The starting design was a nanobody directed at the N-acetyltransferase GCN5 from Enterobacteriaceae.

Target sequence: MAKRASDPTQFAVCLKETDTLIGHLFADNSNEPDNNTWSVGWHFNQRFEHQGYASESVAALFDYLFKVKGARRLYAWVEDYNYSSQKLCERLLMRREGCFKEFVSFENEEGKARYDDTYIYALLHKEWTK

Starting nanobody: DVQLVESGGGLVQPGGSLRLSCAASGFTLEDYDTGWFRQAPGKEREFIGAIGSKSPGKYYEVSEKGRFTISRDNSKNTLYLQMNSLRPEDTAVYYCAAGRDSIFSTDYDYWGQGTLVTVSS

Backbone model:
Amino acid sequence: MAKRASDPTQFAVCLKETDTLIGHLFADNSNEPDNNTWSVGWHFNQRFEHQGYASESVAALFDYLFKVKGARRLYAWVEDYNYSSQKLCERLLMRREGCFKEFVSFENEEGKARYDDTYIYALLHKEWTK
Amino acid sequence: DVQLVESGGGLVQPGGSLRLSCAASGFTLEDYDTGWFRQAPGKEREFIGAIGSKSPGKYYEVSEKGRFTISRDNSKNTLYLQMNSLRPEDTAVYYCAAGRDSIFSTDYDYWGQGTLVTVSS
């Protein structure tokens, strides 16, 4: 397995007062079409949604990837039922570039397969005005 | 007029602890993104962690979370870095920084002079 140098690909987001973990940011450029394309993602505790954490945190991640890591293109996989992440992508001015129909599968409460679509959102460095 | 001054560096044995301080003058730290970085000889400056000005959150590089804790005392206008379980690979010059919209990036507006931490038996 290829070893990465000390390149940080994951950041923890915590509360100021308690150091309580509330989310993670992650990025990866391995096995991409070129070295300057990065897959990005995030997870946040539902209790802290809509308090500014996600927008500030993800914008900071994008800025880091563009300015420090030399990224040209960022993209994110977002499930069709994940409305909060879809709205966040839109606030960050990412384009929805695709919809992969029935890309993921789950077992519903009745034990039957359920299939959901996955969107791709993307952003180019030249579109990042921040 | 604006100044950041780090202190608390020194020689420590592996497994030991240090607390670094960064005193700010000429501005209010709370209004800025504020963070700690380090640079070992021959290496690029490395993000450790930061406190955002706009968001109520703190940010850490994941490999350092649990060993290092960032805090800020607004009444003293001072940023702190508590470092525990120190290892020889933590040997570096440690810098504090303040800026706007900077968090993980190295384009902070103001930087301290640095304080040397040496972890050696």

All structures and outcomes here were computed, and no binding was measured. Residues are numbered sequentially along each chain, not by an antibody scheme.

The binder's CDR2 and adjoining framework lay along a target strand and loop, where Pro56, Lys58, Tyr60 and Val62 formed backbone hydrogen bonds with target Lys16, Cys14, Ala12 and Gln10, respectively. From CDR3, Phe104 rested against target Phe11, Leu25, Ala60, Leu61 and Tyr64.

## Step 1: Positions 57 and 105

Changing Gly57 to Trp and Ser105 to Thr was predicted to improve binding. The glycine had only grazed the target, whereas tryptophan covered its Val13, Leu15, Ile22, Phe48 and Tyr53. Position 105 exchanged a hydrogen bond to target Asp63 for packing against Asp63, Lys67 and Val68. Added nonpolar contact probably helped, though neither substitution could be credited alone. This design became the reference, the best so far and the basis for further changes.

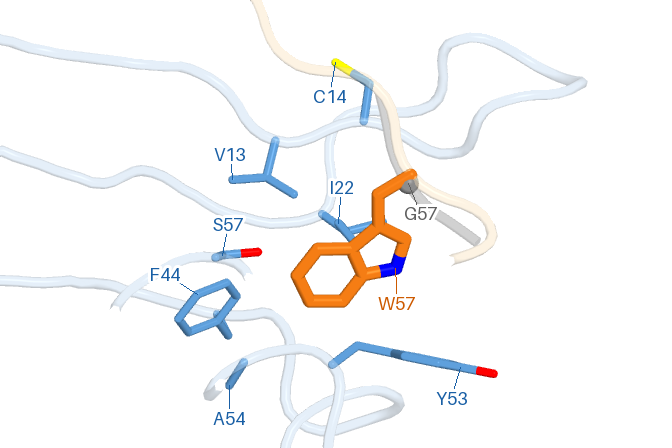
Gly57 to Trp, with the old side chain gray, the new one orange, and target residues including Val13, Ile22 and Tyr53 blue. Throughout, dashed lines are the polar contacts of just the one model drawn; some don't hold up in repeat predictions, and the text doesn't count them.

## Step 2: Position 102

With Ser102 to Ile, the design ranked far worse. Neither residue held a steady contact with the target, but nearby in CDR3, Asp107 lost its salt bridge to target Lys67, suggesting an indirect effect on the loop.

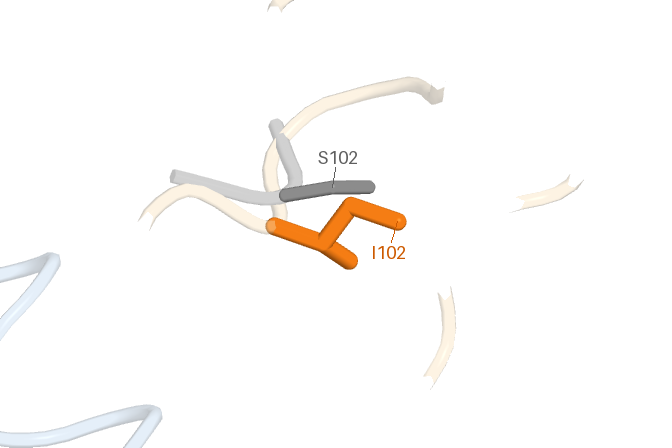
Ser102 to Ile, with no target residue near enough to draw.

## Step 3: Positions 55, 58 and 104

Together, Ser55 to Asp, Lys58 to Arg and Phe104 to Pro were computed to be highly unfavorable. The binder could no longer be placed reliably. Aspartate may have repelled target Glu56, which Ser55 had hydrogen-bonded, and proline removed a large aromatic surface, but the effects could not be separated.

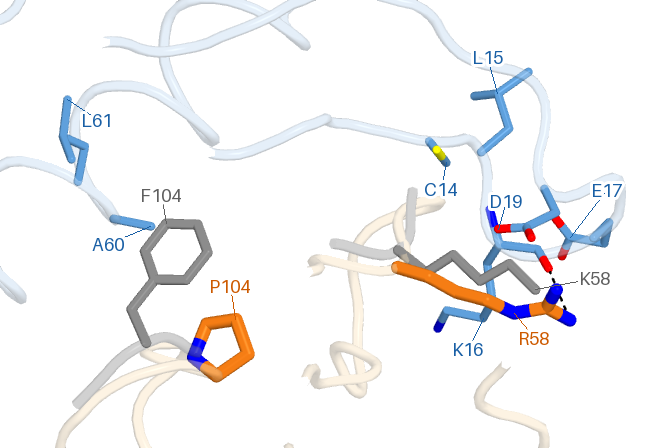
Lys58 to Arg and Phe104 to Pro, with target residues including Asp19, Ala60 and Leu61.

## Step 4: Position 59

Tyr59 to Phe made the modelled interface deteriorate sharply. This CDR2 ring still met target Val13, but without its hydroxyl it lost hydrogen bonds to Glu56 and Ser57 on the target helix. Binder Ser55 also lost its bond to Glu56. A wholly nonpolar ring seemed ill suited to this partly polar site.

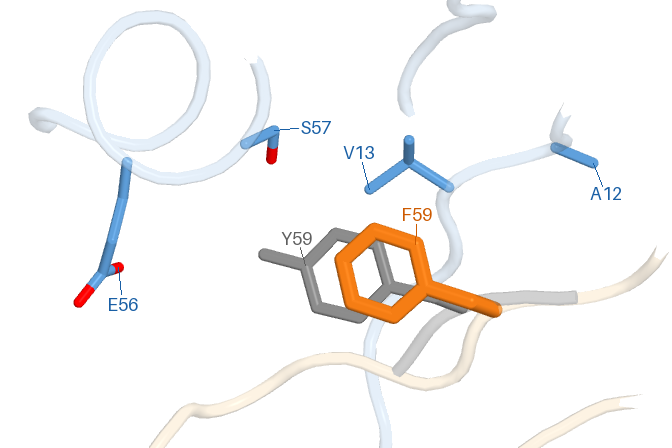
Tyr59 to Phe beside target Val13, Glu56 and Ser57.

## Step 5: Positions 56 and 57

Pairing Pro56 to His with Trp57 to Gln was predicted to impair binding severely. Histidine kept the backbone bond to target Lys16 but lost proline's contact with Tyr53. Glutamine gained hydrogen bonds to target Glu56 and Ser57 while giving up Leu15 and Phe48. The new bonds apparently did not repay the lost packing.

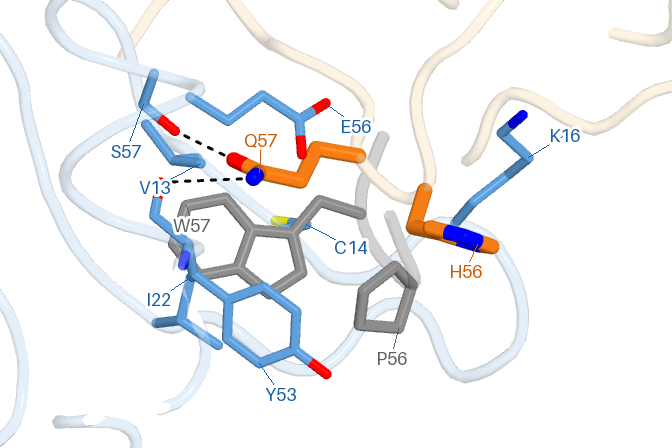
Pro56 to His and Trp57 to Gln near target Val13, Lys16, Tyr53 and Glu56.

## Step 6: Positions 53 and 59

A design combining Ser53 to Ile with Tyr59 to Phe ranked far worse. No dependable binding geometry emerged. Ser53 had only brushed target Lys16, and since removing the Tyr59 hydroxyl had already been costly, the isoleucine's role remained unclear.

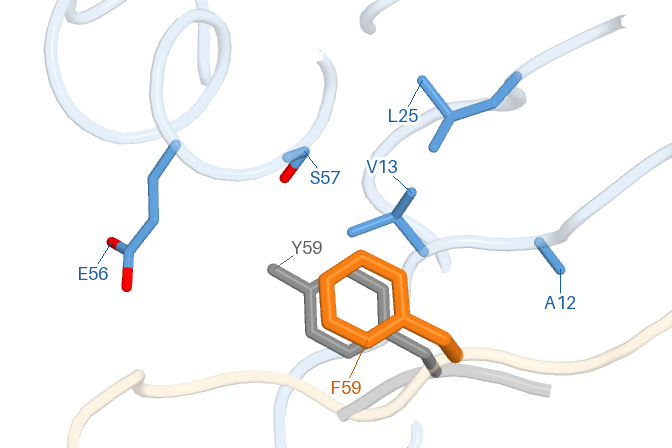
Tyr59 to Phe among target Val13, Leu25, Glu56 and Ser57.

## Step 7: Position 58

Lys58 to Glu was computed to be strongly unfavorable. Lysine had lain along target Cys14, Leu15 and Lys16 and formed a salt bridge with Asp19. Repulsion between glutamate and Asp19 was a plausible cause, although the variant's placement was too uncertain to show it.

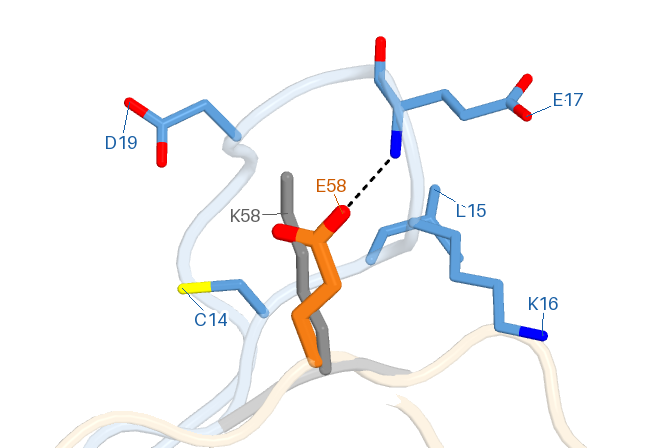
Lys58 to Glu with target Cys14, Lys16, Glu17 and Asp19.

## Step 8: Position 57

On changing Trp57 to Leu, the modelled interface improved greatly. Leucine retained target Val13 and Tyr53, added Glu56, and released Leu15, Ile22 and Phe48. Binder Tyr59 also lost its hydrogen bond to target Ser57. The contacts alone did not explain the gain; perhaps leucine fitted more easily between strand and helix. The design with Leu57 and Thr105 became the reference.

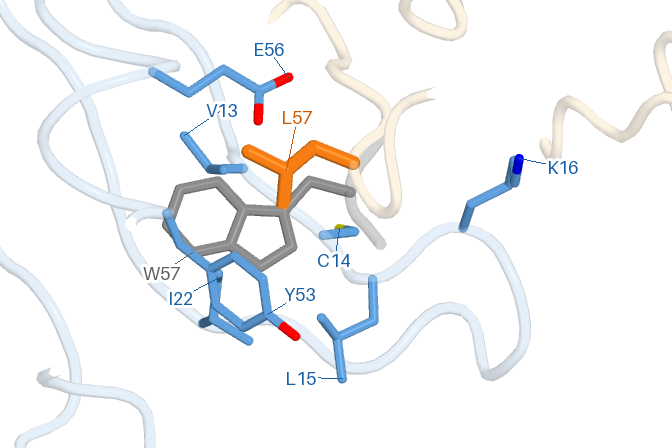
Trp57 to Leu amid target Val13, Ile22, Tyr53 and Glu56.

## Step 9: Positions 29, 56 and 105

Leu29 to Phe, Pro56 to Gly and Thr105 to Ser left the ranking about the same. Position 29, in CDR1, made no lasting target contact with either residue. Glycine preserved the backbone bond to target Lys16 without packing against Tyr53, and serine only skimmed target Tyr64 and Val68. The lost packing appeared dispensable, but the substitutions were not kept.

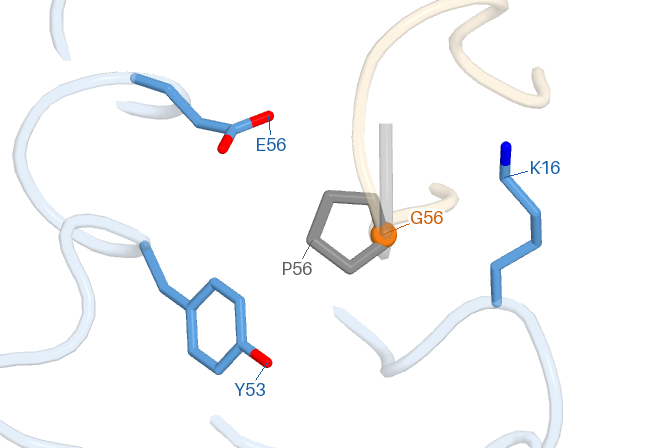
Pro56 to Gly near target Lys16, Tyr53 and Glu56.

## Step 10: Positions 104 and 105

Phe104 to Tyr with Thr105 to Ser was predicted to impair binding. The ring stayed in its hydrophobic site but lost target Leu25, while serine loosened contact with Val68. Placing a hydroxyl among nonpolar residues was the likelier cost, though it was not tested alone.

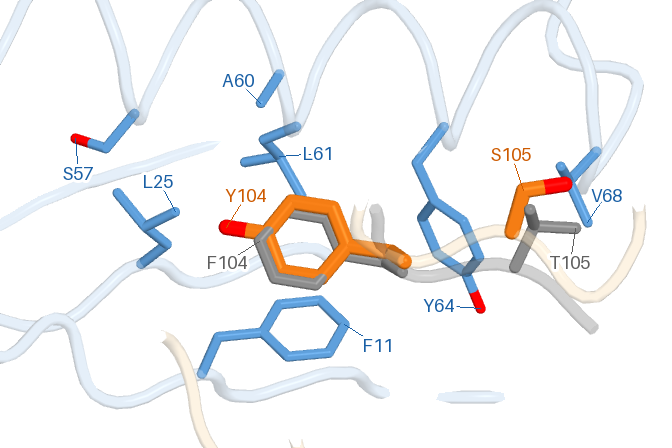
Phe104 to Tyr and Thr105 to Ser with target Phe11, Leu25, Tyr64 and Val68.

## Step 11: Position 59

Tyr59 to His ranked worse. Histidine maintained contact with target Val13 and Ser57 and even added a hydrogen bond to Ser57. Taken with the phenylalanine result, this suggested that both the size and the polar tip of tyrosine mattered.

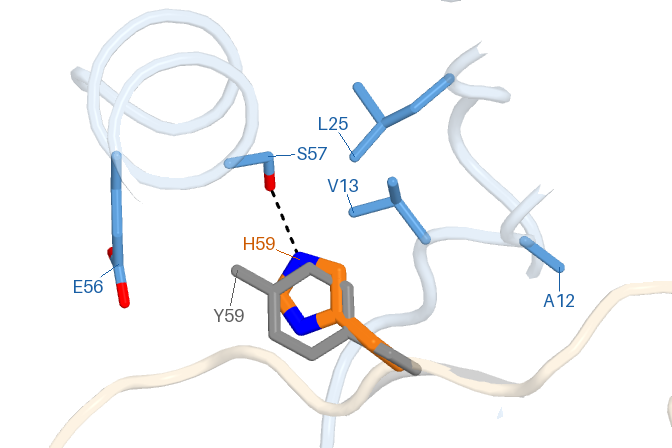
Tyr59 to His beside target Val13, Glu56 and Ser57.

## Step 12: Positions 33 and 57

After Asp33 to Ser and Leu57 to Tyr, the modelled interface deteriorated. Position 33 had no stable target partner before or after. Tyrosine reached target Leu15 and Ile22, as tryptophan had, and lost Glu56, while binder Tyr59 regained its hydrogen bonds. These gains did not translate into a better ranking, consistent with a preference for leucine over bulky rings, although Ser33 may have contributed.

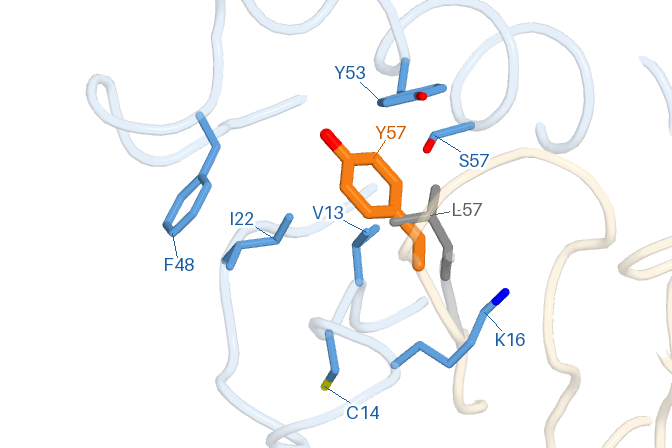
Leu57 to Tyr among target Val13, Leu15, Ile22 and Tyr53.

## Step 13: Positions 53, 102 and 105

The combination of Ser53 to Ala, Ser102 to Ile and Thr105 to Ser was computed to be favorable. Position 53 remained without a steady contact, but Ile102 now lay against Asp63, Tyr64, Lys67 and Val68 on the target helix, unlike in step 2. The smaller Ser105 may have made room near Val68, although positions 53 and 57 also differed from that earlier design. All three substitutions entered the reference.

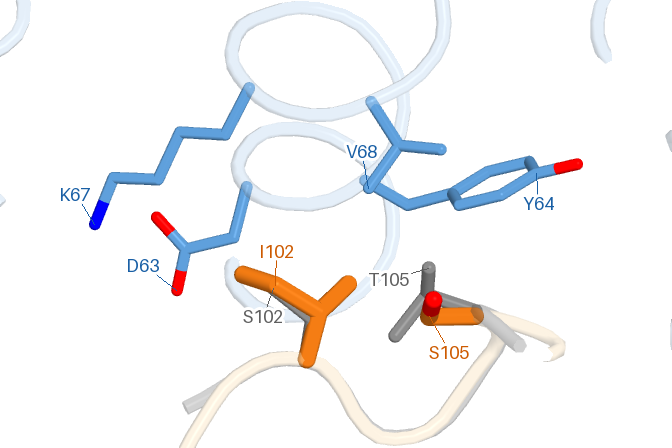
Ser102 to Ile and Thr105 to Ser beside target Asp63, Tyr64, Lys67 and Val68.

## Step 14: Position 56

Pro56 to Gln had little effect on predicted binding. As with glycine, contact with target Tyr53 disappeared while the bond to Lys16 survived, suggesting that this position worked mainly through its backbone. The reference kept proline.

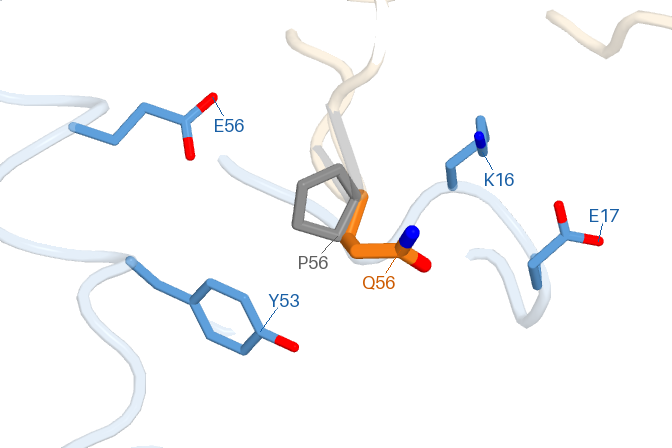
Pro56 to Gln near target Lys16, Glu17, Tyr53 and Glu56.

## Step 15: Positions 102 and 104

With Ile102 to Asp and Phe104 to Trp, the design ranked worse. Aspartate traded isoleucine's packing for a salt bridge to target Lys67, which also brought it near the like charge of Asp63. Tryptophan touched the same residues as phenylalanine. The trade at 102 or the extra bulk at 104 could have been responsible.

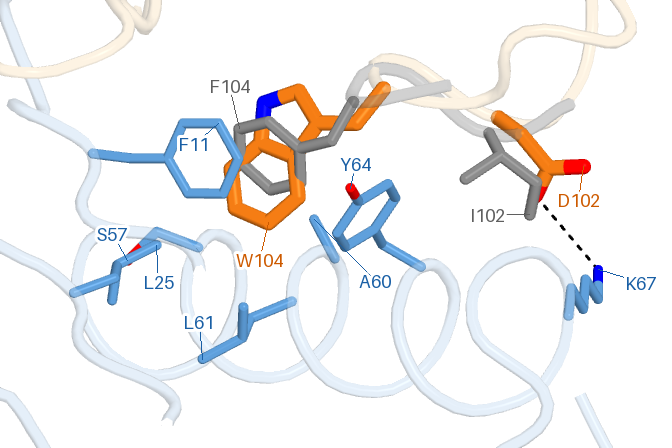
Ile102 to Asp and Phe104 to Trp with target Phe11, Leu25, Tyr64 and Lys67.

## Step 16: Positions 57 and 105

Leu57 to Val together with Ser105 to Tyr was predicted to impair binding greatly. The shorter valine lost target Glu56. Tyrosine pressed against target Tyr64 and Val68 and hydrogen-bonded to the backbone of Ser6, while binder Ile102 lost target Tyr64 and binder Phe104 lost target Leu25. Crowding in CDR3 and an underfilled site at 57 were both possible causes.

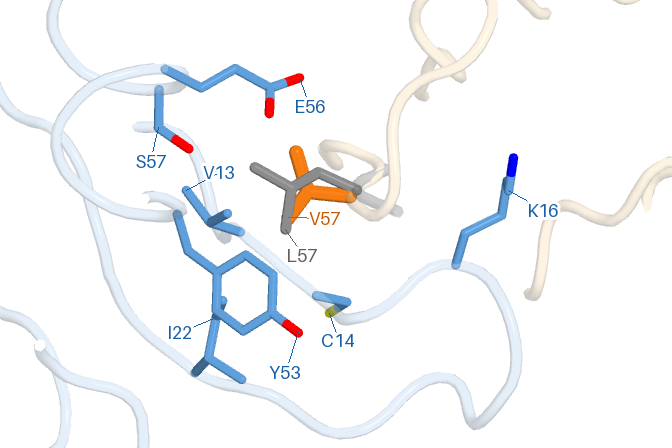
Leu57 to Val amid target Val13, Tyr53 and Glu56.

## The final design and its lessons

The best design was the reference from step 13, which ranked far better than the start. It carried Ser53 to Ala, Gly57 to Leu and Ser102 to Ile, with position 105 back at serine, and its interface was predicted with confidence.

Final nanobody: DVQLVESGGGLVQPGGSLRLSCAASGFTLEDYDTGWFRQAPGKEREFIGAIGAKSPLKYYEVSEKGRFTISRDNSKNTLYLQMNSLRPEDTAVYYCAAGRDIIFSTDYDYWGQGTLVTVSS

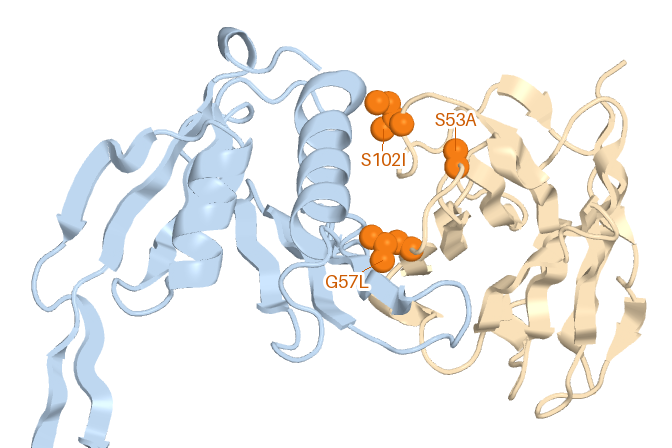
The final complex, with the target pale blue, the binder pale orange and side chains that differ from the start as orange spheres.

The predictions favored a binder whose backbone paired with the target from Gln10 to Lys16. Along that edge, they favored lysine at binder position 58 opposite target Asp19, a medium-sized aliphatic leucine at 57 against target Val13 and Tyr53, and tyrosine at 59. Position 56 appeared more tolerant. In CDR3, they favored phenylalanine at 104 in the hydrophobic site between strands and helix, and isoleucine at 102 against the helix, though the latter only in the company of Ala53, Leu57 and a small Ser105.

The clearest changes to avoid were a negative charge at 58, phenylalanine or histidine at 59, and tryptophan in place of Leu57. Evidence from combined substitutions also argued against glutamine, tyrosine or valine at 57, replacing Phe104, an acid at 102 and a bulky residue at 105. Additional contacts alone did not ensure better predicted binding.